# Changes to an antibody Fv against an ArsR family regulator

The target was an ArsR family DNA-binding transcriptional regulator from Rhodobacterales.

Target sequence: MTTRIDTAPEDTETDAVFAALAHTSRRRMLDHVRDTPGITVGALAAKFDTSRITVLNHLSVLTDAGLILSEKDGRTRKLFLNAAPMHAIQRRWIDAYGAYWAEQTLTLKDLAEAAFYSSNKDQTS

Starting heavy chain (HC) and light chain (LC), each numbered sequentially: VH: EVQLVQSGAEVKKPGSSVKVSCKASGYTFTDYVLHWVRQAPGQGLEWIGYIDPLDGETKYAQKFQGRVTLTSDKSTSTAYMELSSLRSEDTAVYYCARIEWLPRYFDVWGQGTTVTVSS VL: DIQMTQSPSSLSASVGDRVTITCRASEHIGRKVSWYQQKPGKVPKLLIYNADNLAEGVPSRFSGSGSGTDFTLTISSLQPEDVATYYCQHFDGGSLTFGQGTRLEIK

Computed backbone of the complex, before any changes:
């Protein structure tokens, strides 16, 4: 059974998160920031074979999606992972799908039983 | 203190070249990309190009492609802009500026170098 | 290349007035706009980054807004020291573009 998801303002933010994650280098950047909280842009860029401008462009996508936070510490800018957008995706689709399928299985059973007893009238809401 | 100190004013004849220096201090030179921007008298700001001192990567605005060369010297923490085939409309103040990475903005500017092209 | 068009090109206002300067991008650029103030004989100074974030040390009478193609710098109550030329600016990958500037004067 397929659940339809309507477009809402928060769906645009979610689209940005998925778009940001849809690149190998950006996922590797997230892994490095996770493993080294406070990594500088220079140190992060050194882990890739691309120009620093290319790394900066990828980081802009990640920060625009809210997946990375930056903080100025004196003369340097340090990077930190923001887990909140990923937690929202996990809650909405990973955690909720498990509960949803369990409930849909029980609901389907209940509807089948109600259909055998011819008791299926709509209630006024 | 983070500083960008530029070379002094230049007076040049049409058809010649100018090389402006920008010496960085107070930070690790290879950590930041440097941009060059100019401003003709009474006019707005105009982007010329950038250099990444780490690997020497450059990009130039289309208007300056073929006439500008950006270089840097890690050992002296100095960036250079050379503009060739000078014309009178190249008379301007030339700035170097450091870009903050995230979000991107110019956080430190050189004091500017006045280049005057006259016959 | 993306072009940034400012309006108006110049304006005069009185101390205490609310002043609005606009900047239009030739294509959708999200929120990737900065605003700079340049006083006569001085280097440009950052006011606003990412469309609406006030830079450190900038008076709270300055604010920015907008996204997409249309952006606004607002001075809520004009002060004498705000006489300057104001520029919007966009970074596109490794390149950038300035607006043509807006000269602000006191009546």

All structures and binding outcomes here were computed predictions, and none was measured experimentally.

## HC Y32D and D55Y

With HC Y32D in CDR-H1 and HC D55Y in CDR-H2, the design was predicted to bind far more weakly than its parent, the starting Fv. HC Y32 had only grazed target R52 and R75, and HC D55 had been similarly marginal at target S51. The variant could not be placed reliably on the target, so the effects of the two changes could not be separated. Neither was kept.

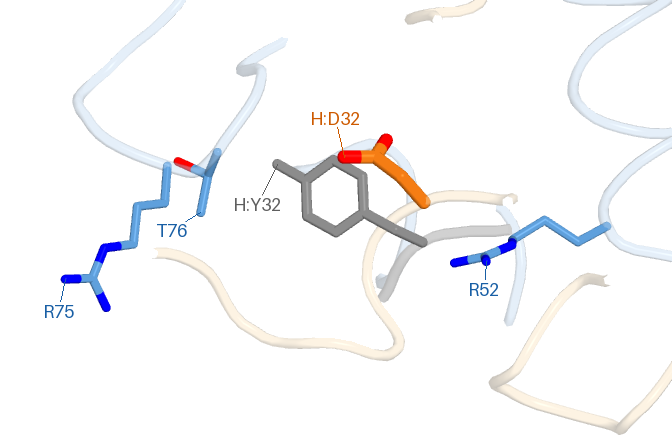
HC Y32D near target R52, R75 and T76, with the old side chain gray, the new one orange and target residues blue. The close-ups each come from a single predicted structure, whose polar contacts are dashed; a bond that most other predictions lack is treated as absent in the text.

## HC E57V and R104H

Pairing HC E57V in CDR-H2 with HC R104H in CDR-H3 put the design far ahead in the prediction. HC E57 had hydrogen-bonded to target S51, whereas the valine lay against target I53, plausibly extending the nonpolar cover of that helix residue. At HC 104, a hydrogen bond to target N57 gave way to one with target S60, and N57 found new partners in HC W101 and the LC G93 backbone.

The HC G26 backbone lost its bond to target R75, and HC L102 drew away from target T63. Neither change could be credited alone, and both passed into the new parent.

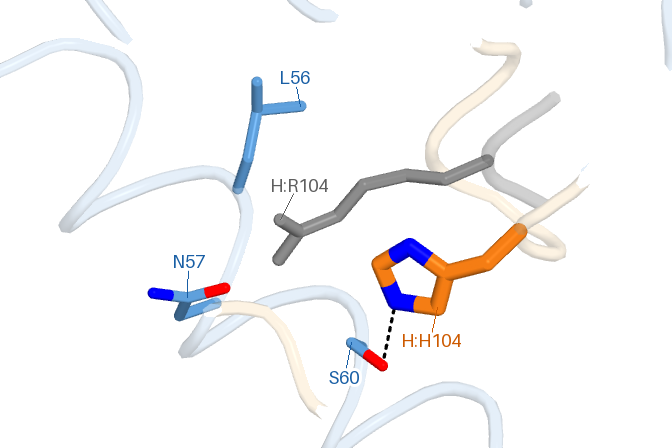
HC R104H beside target L56, N57 and S60.

## HC D55H and L102I

The design carrying HC D55H and the CDR-H3 change HC L102I came out behind in the prediction. The histidine lost the aspartate's faint contact with target S51 and R52. The isoleucine still met target L59 and S60, exchanged packing against R77 for T63, and added a backbone hydrogen bond to target S70.

New polar contacts formed with target K72, R75 and R77, while HC V33 left target I53 and HC H104 lost its bond to target S60. The added contacts evidently did not offset the cost, and the parent was retained.

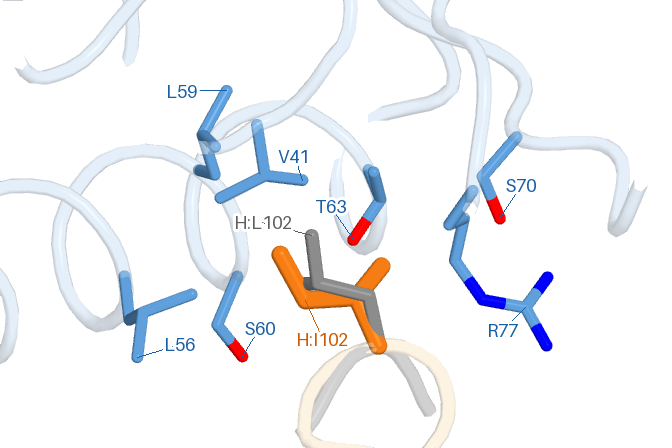
HC L102I among target L56, L59, S60, T63, S70 and R77.

## HC D55Y

On its own, HC D55Y was predicted to be strongly deleterious and was discarded. The aspartate had merely brushed target S51 and R52, yet its replacement left no dependable model of the complex. A small acidic residue may have suited the neighbourhood of target R52, or supported the CDR-H2 turn, in a way that a bulky neutral ring could not.

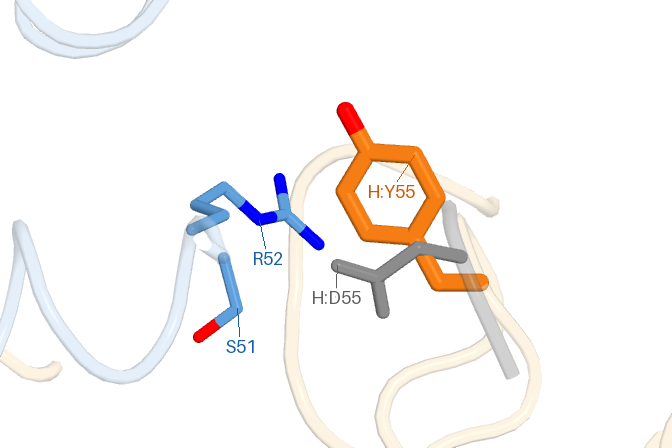
HC D55Y next to target S51 and R52.

## HC L54Q and L102A with LC G93L

Combining HC L54Q, HC L102A and LC G93L left the design far behind in the prediction. In the parent, HC L54 had rested against target R52, HC L102 against target L59, S60 and R77, and the backbone of LC G93, in CDR-L3, had bonded to target N57. No trustworthy arrangement emerged for the variant. Lost nonpolar surface and crowding at the former glycine were both possible causes, and all three changes were dropped.

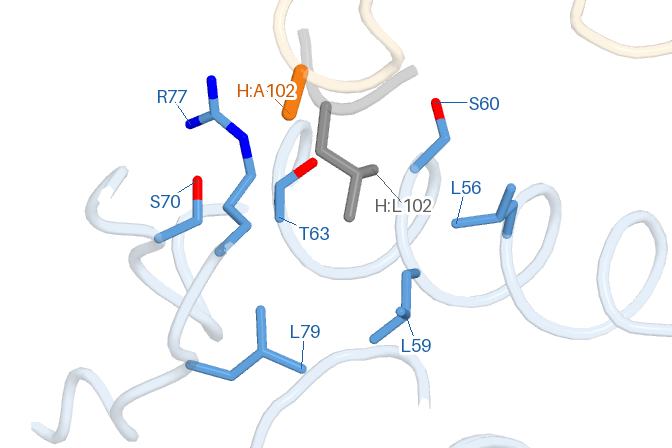
HC L102A with surrounding target residues, including L59, S60 and R77.

## LC N53R

LC N53R, in CDR-L2, was predicted to be neutral. Neither side chain made lasting contact with the target, so the added charge presumably had no partner to act on. The parent stayed as it was.

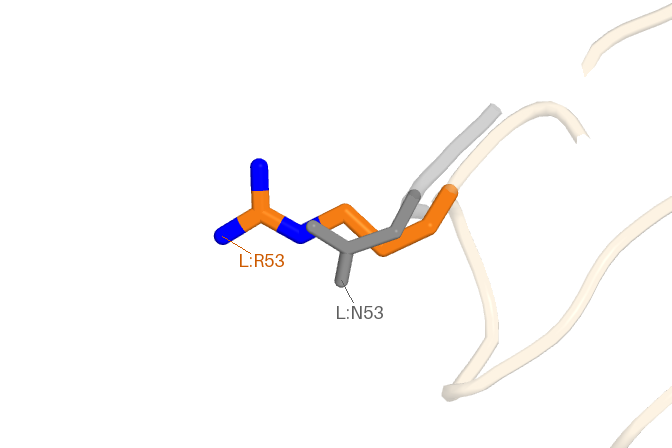
LC N53R, with no target residue near enough to be drawn.

## HC T30I, L54I and H104Q

A design with HC T30I, L54I and H104Q came out about level in the prediction and was not adopted. HC 30 bonded to target R52 through its backbone, a contact that survived the new side chain, and HC I54 lay against R52 as the leucine had. HC Q104 only skimmed target S60, losing the histidine's hydrogen bond, while HC W101 gained one to the target L56 backbone. The bond to S60 therefore appeared dispensable in this combination.

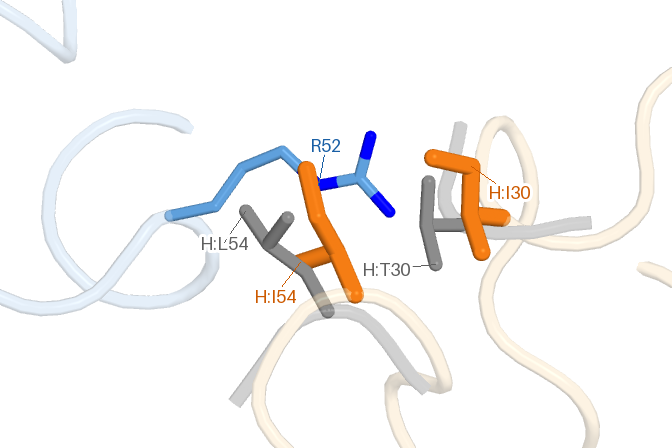
HC T30I and L54I around target R52.

## HC D52R with LC G93A

The Fv bearing HC D52R and LC G93A was predicted to bind much more weakly. HC D52 had formed a salt bridge with target R52 and leaned on target I53. An arginine there would be expected to repel target R52, although the variant's placement was too uncertain to show this. The alanine might also have disturbed the LC G93 backbone bond to target N57. Both changes were set aside.

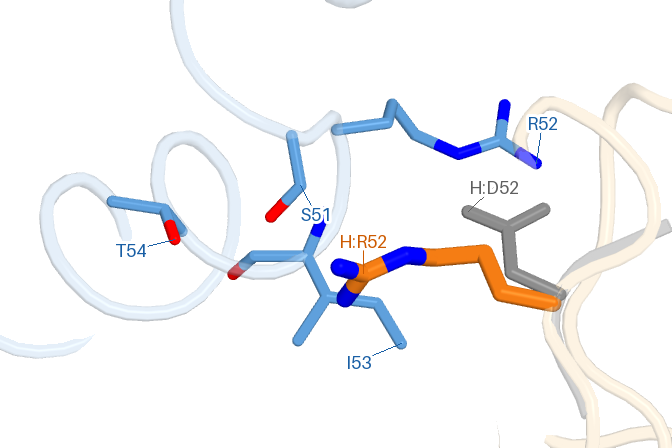
HC D52R, overlaid on the parent's pose, near target S51, R52, I53 and T54.

## HC T28Q, L54Q and W101R

Together, HC T28Q, L54Q and W101R were predicted to be highly deleterious. HC T28 had hydrogen-bonded to target R75, HC L54 had flanked target R52, and HC W101 had spanned target I53, L56 and N57 while bonding to the last. The new contacts could not be modelled with confidence. Replacing a broad aromatic ring with a charge over nonpolar residues was a plausible cost, but it was not isolated. The parent was kept.

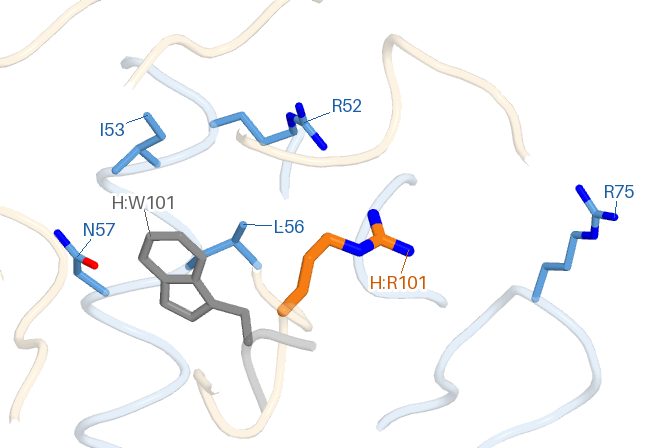
HC W101R facing target R52, I53, L56, N57 and R75.

## LC K32R

The CDR-L1 change LC K32R left predicted binding about the same. Arginine preserved the salt bridge to target D64 and added packing against it. HC L102 gained a backbone bond to target S70, while HC W101 and H104 lost their bonds to target N57 and S60, respectively. Either cation seemed to serve, and the parent was unchanged.

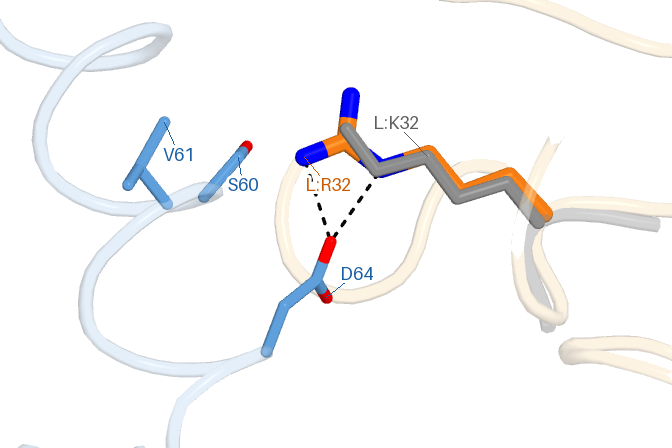
LC K32R beside target S60, V61 and D64.

## HC P103L and H104R with LC K32R

With HC P103L, HC H104R and LC K32R, the design was predicted to bind more tightly and became the parent. The restored HC R104 formed a salt bridge with target D64 in place of the histidine's bond to target S60, and LC R32 paired with the same aspartate. HC L103, like the proline, made only glancing contact with target R77.

The backbone bond from HC G26 to target R75 returned, while those from HC L102 to target R77 and LC G93 to target N57 disappeared. Fuller charge pairing at target D64 may have helped, perhaps aided by a loop freed of its proline, but the contributions were not separated.

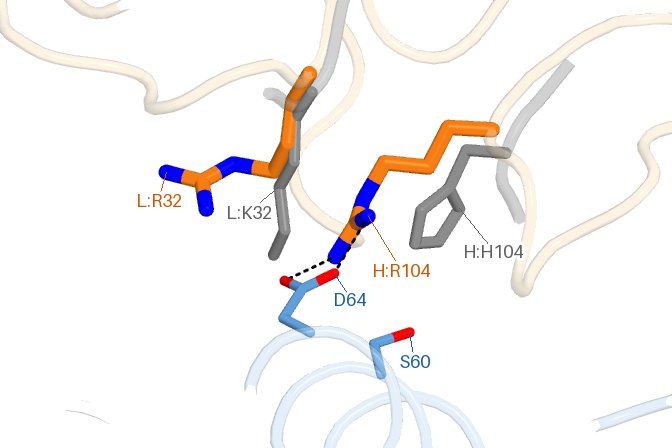
HC H104R and LC K32R with target S60 and D64.

## HC I99F

HC I99F, in CDR-H3, was predicted to be beneficial and was carried forward. Neither residue touched the target consistently, so direct contact did not explain the gain. HC L102 now reached target L56, and LC G93 regained its bond to target N57, although HC G26 lost its bond to target R75. The larger ring may have adjusted the loop from within the antibody.

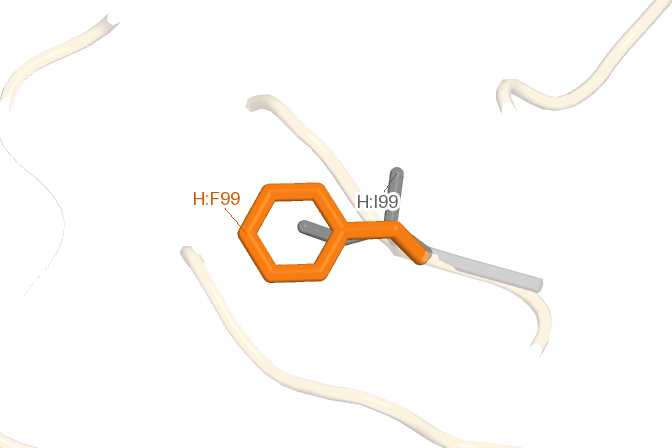
HC I99F, with no target residue within drawing distance.

## HC L102Y

The HC L102Y design fell far behind in the prediction and was not kept. Leucine had nestled against L56, L59 and S60 on the target helix. Tyrosine instead met target V41, L59 and R77, and HC V57 lost contact with target I53. The longer, flatter side chain apparently fitted this patch poorly and may have shifted the wider interface.

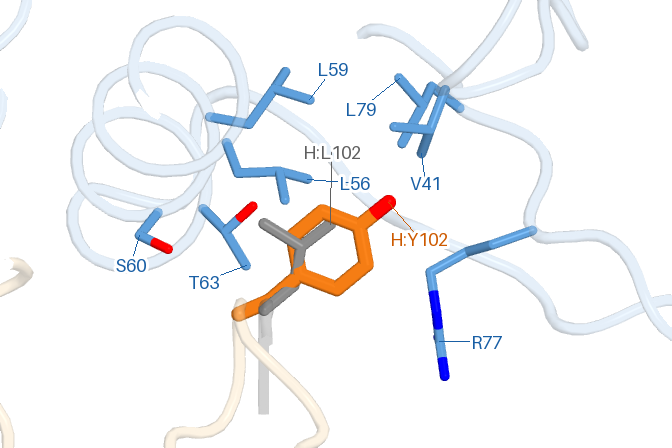
HC L102Y among target V41, L56, L59, S60 and R77.

## HC D55T and W101L

Much weaker binding was predicted for HC D55T with W101L. In this parent, HC D55 had hydrogen-bonded to the target R52 backbone, and HC W101 had covered target I53, L56 and N57. Leucine offered less surface and no side-chain donor for the bond to target N57. With no reliable complex to inspect, either change could have been responsible, and neither was retained.

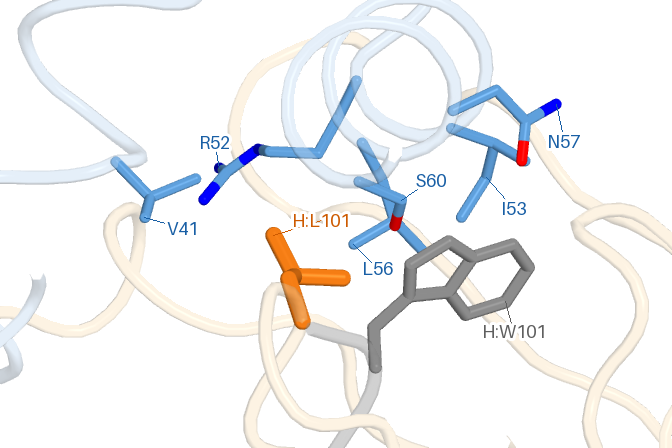
HC W101L with nearby target residues, including I53, L56 and N57.

## HC D31S

HC D31S, in CDR-H1, was neutral in the prediction and was not adopted. The aspartate had lightly touched target R52 and R75, and the serine just reached R52. Lying near those arginines had apparently not made the negative charge important.

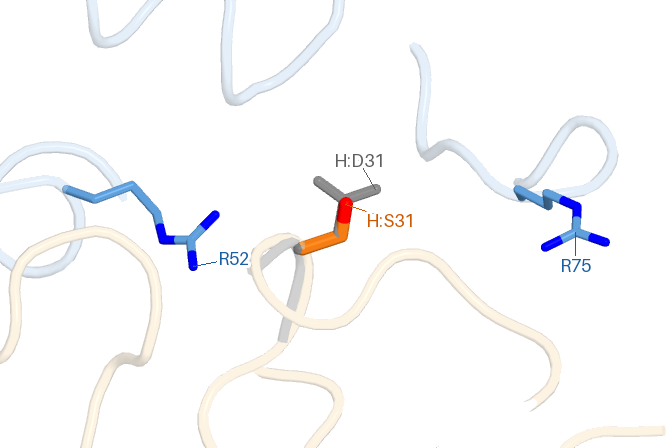
HC D31S near target R52 and R75.

## The design with HC E57V, I99F and P103L and LC K32R

The best design carried these four changes, with HC 104 back at its original arginine. It came out far ahead of the starting Fv in the prediction, and its interface was modelled with confidence.

Final sequence: VH: EVQLVQSGAEVKKPGSSVKVSCKASGYTFTDYVLHWVRQAPGQGLEWIGYIDPLDGVTKYAQKFQGRVTLTSDKSTSTAYMELSSLRSEDTAVYYCARFEWLLRYFDVWGQGTTVTVSS VL: DIQMTQSPSSLSASVGDRVTITCRASEHIGRRVSWYQQKPGKVPKLLIYNADNLAEGVPSRFSGSGSGTDFTLTISSLQPEDVATYYCQHFDGGSLTFGQGTRLEIK

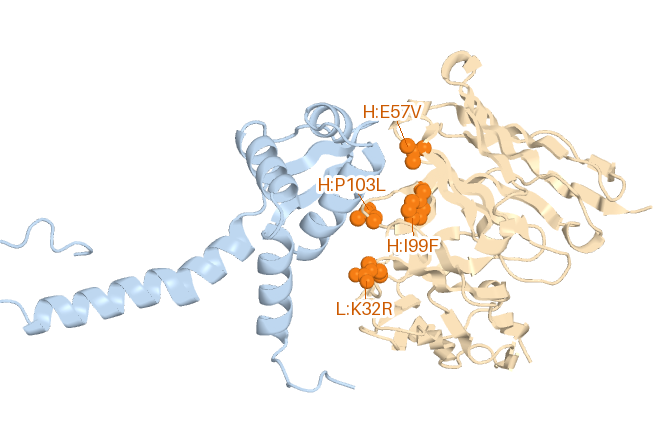
The whole final complex, with the target pale blue, the binder pale orange and side chains that differ from the start as orange spheres.

## What the target wanted from a binder

The predictions favored close nonpolar cover of the target helix at I53, L56 and L59. HC V33, Y50 and V57 gathered around target I53, a large aromatic donor at HC W101 reached target N57, and leucine at HC 102 fitted beside it. Phenylalanine at HC 99 appeared to help indirectly.

Around this core, the predictions favored complementary charge: HC D52 against target R52, HC E100 against target R77, and HC R104 against target D64. Lysine or arginine at LC 32 could also pair with D64, although that bridge was not among the final contacts. Target R52 was further held by the HC T30 backbone, an aliphatic residue at HC 54 and aspartate at HC 55.

The clearest changes to avoid were tyrosine at HC 55 or HC 102, each strongly deleterious alone in the prediction. Reversing the charge at HC 52, placing glutamine at HC 54, shrinking HC L102, and replacing HC W101 or LC G93 were also disfavored, though only on the evidence of combined changes.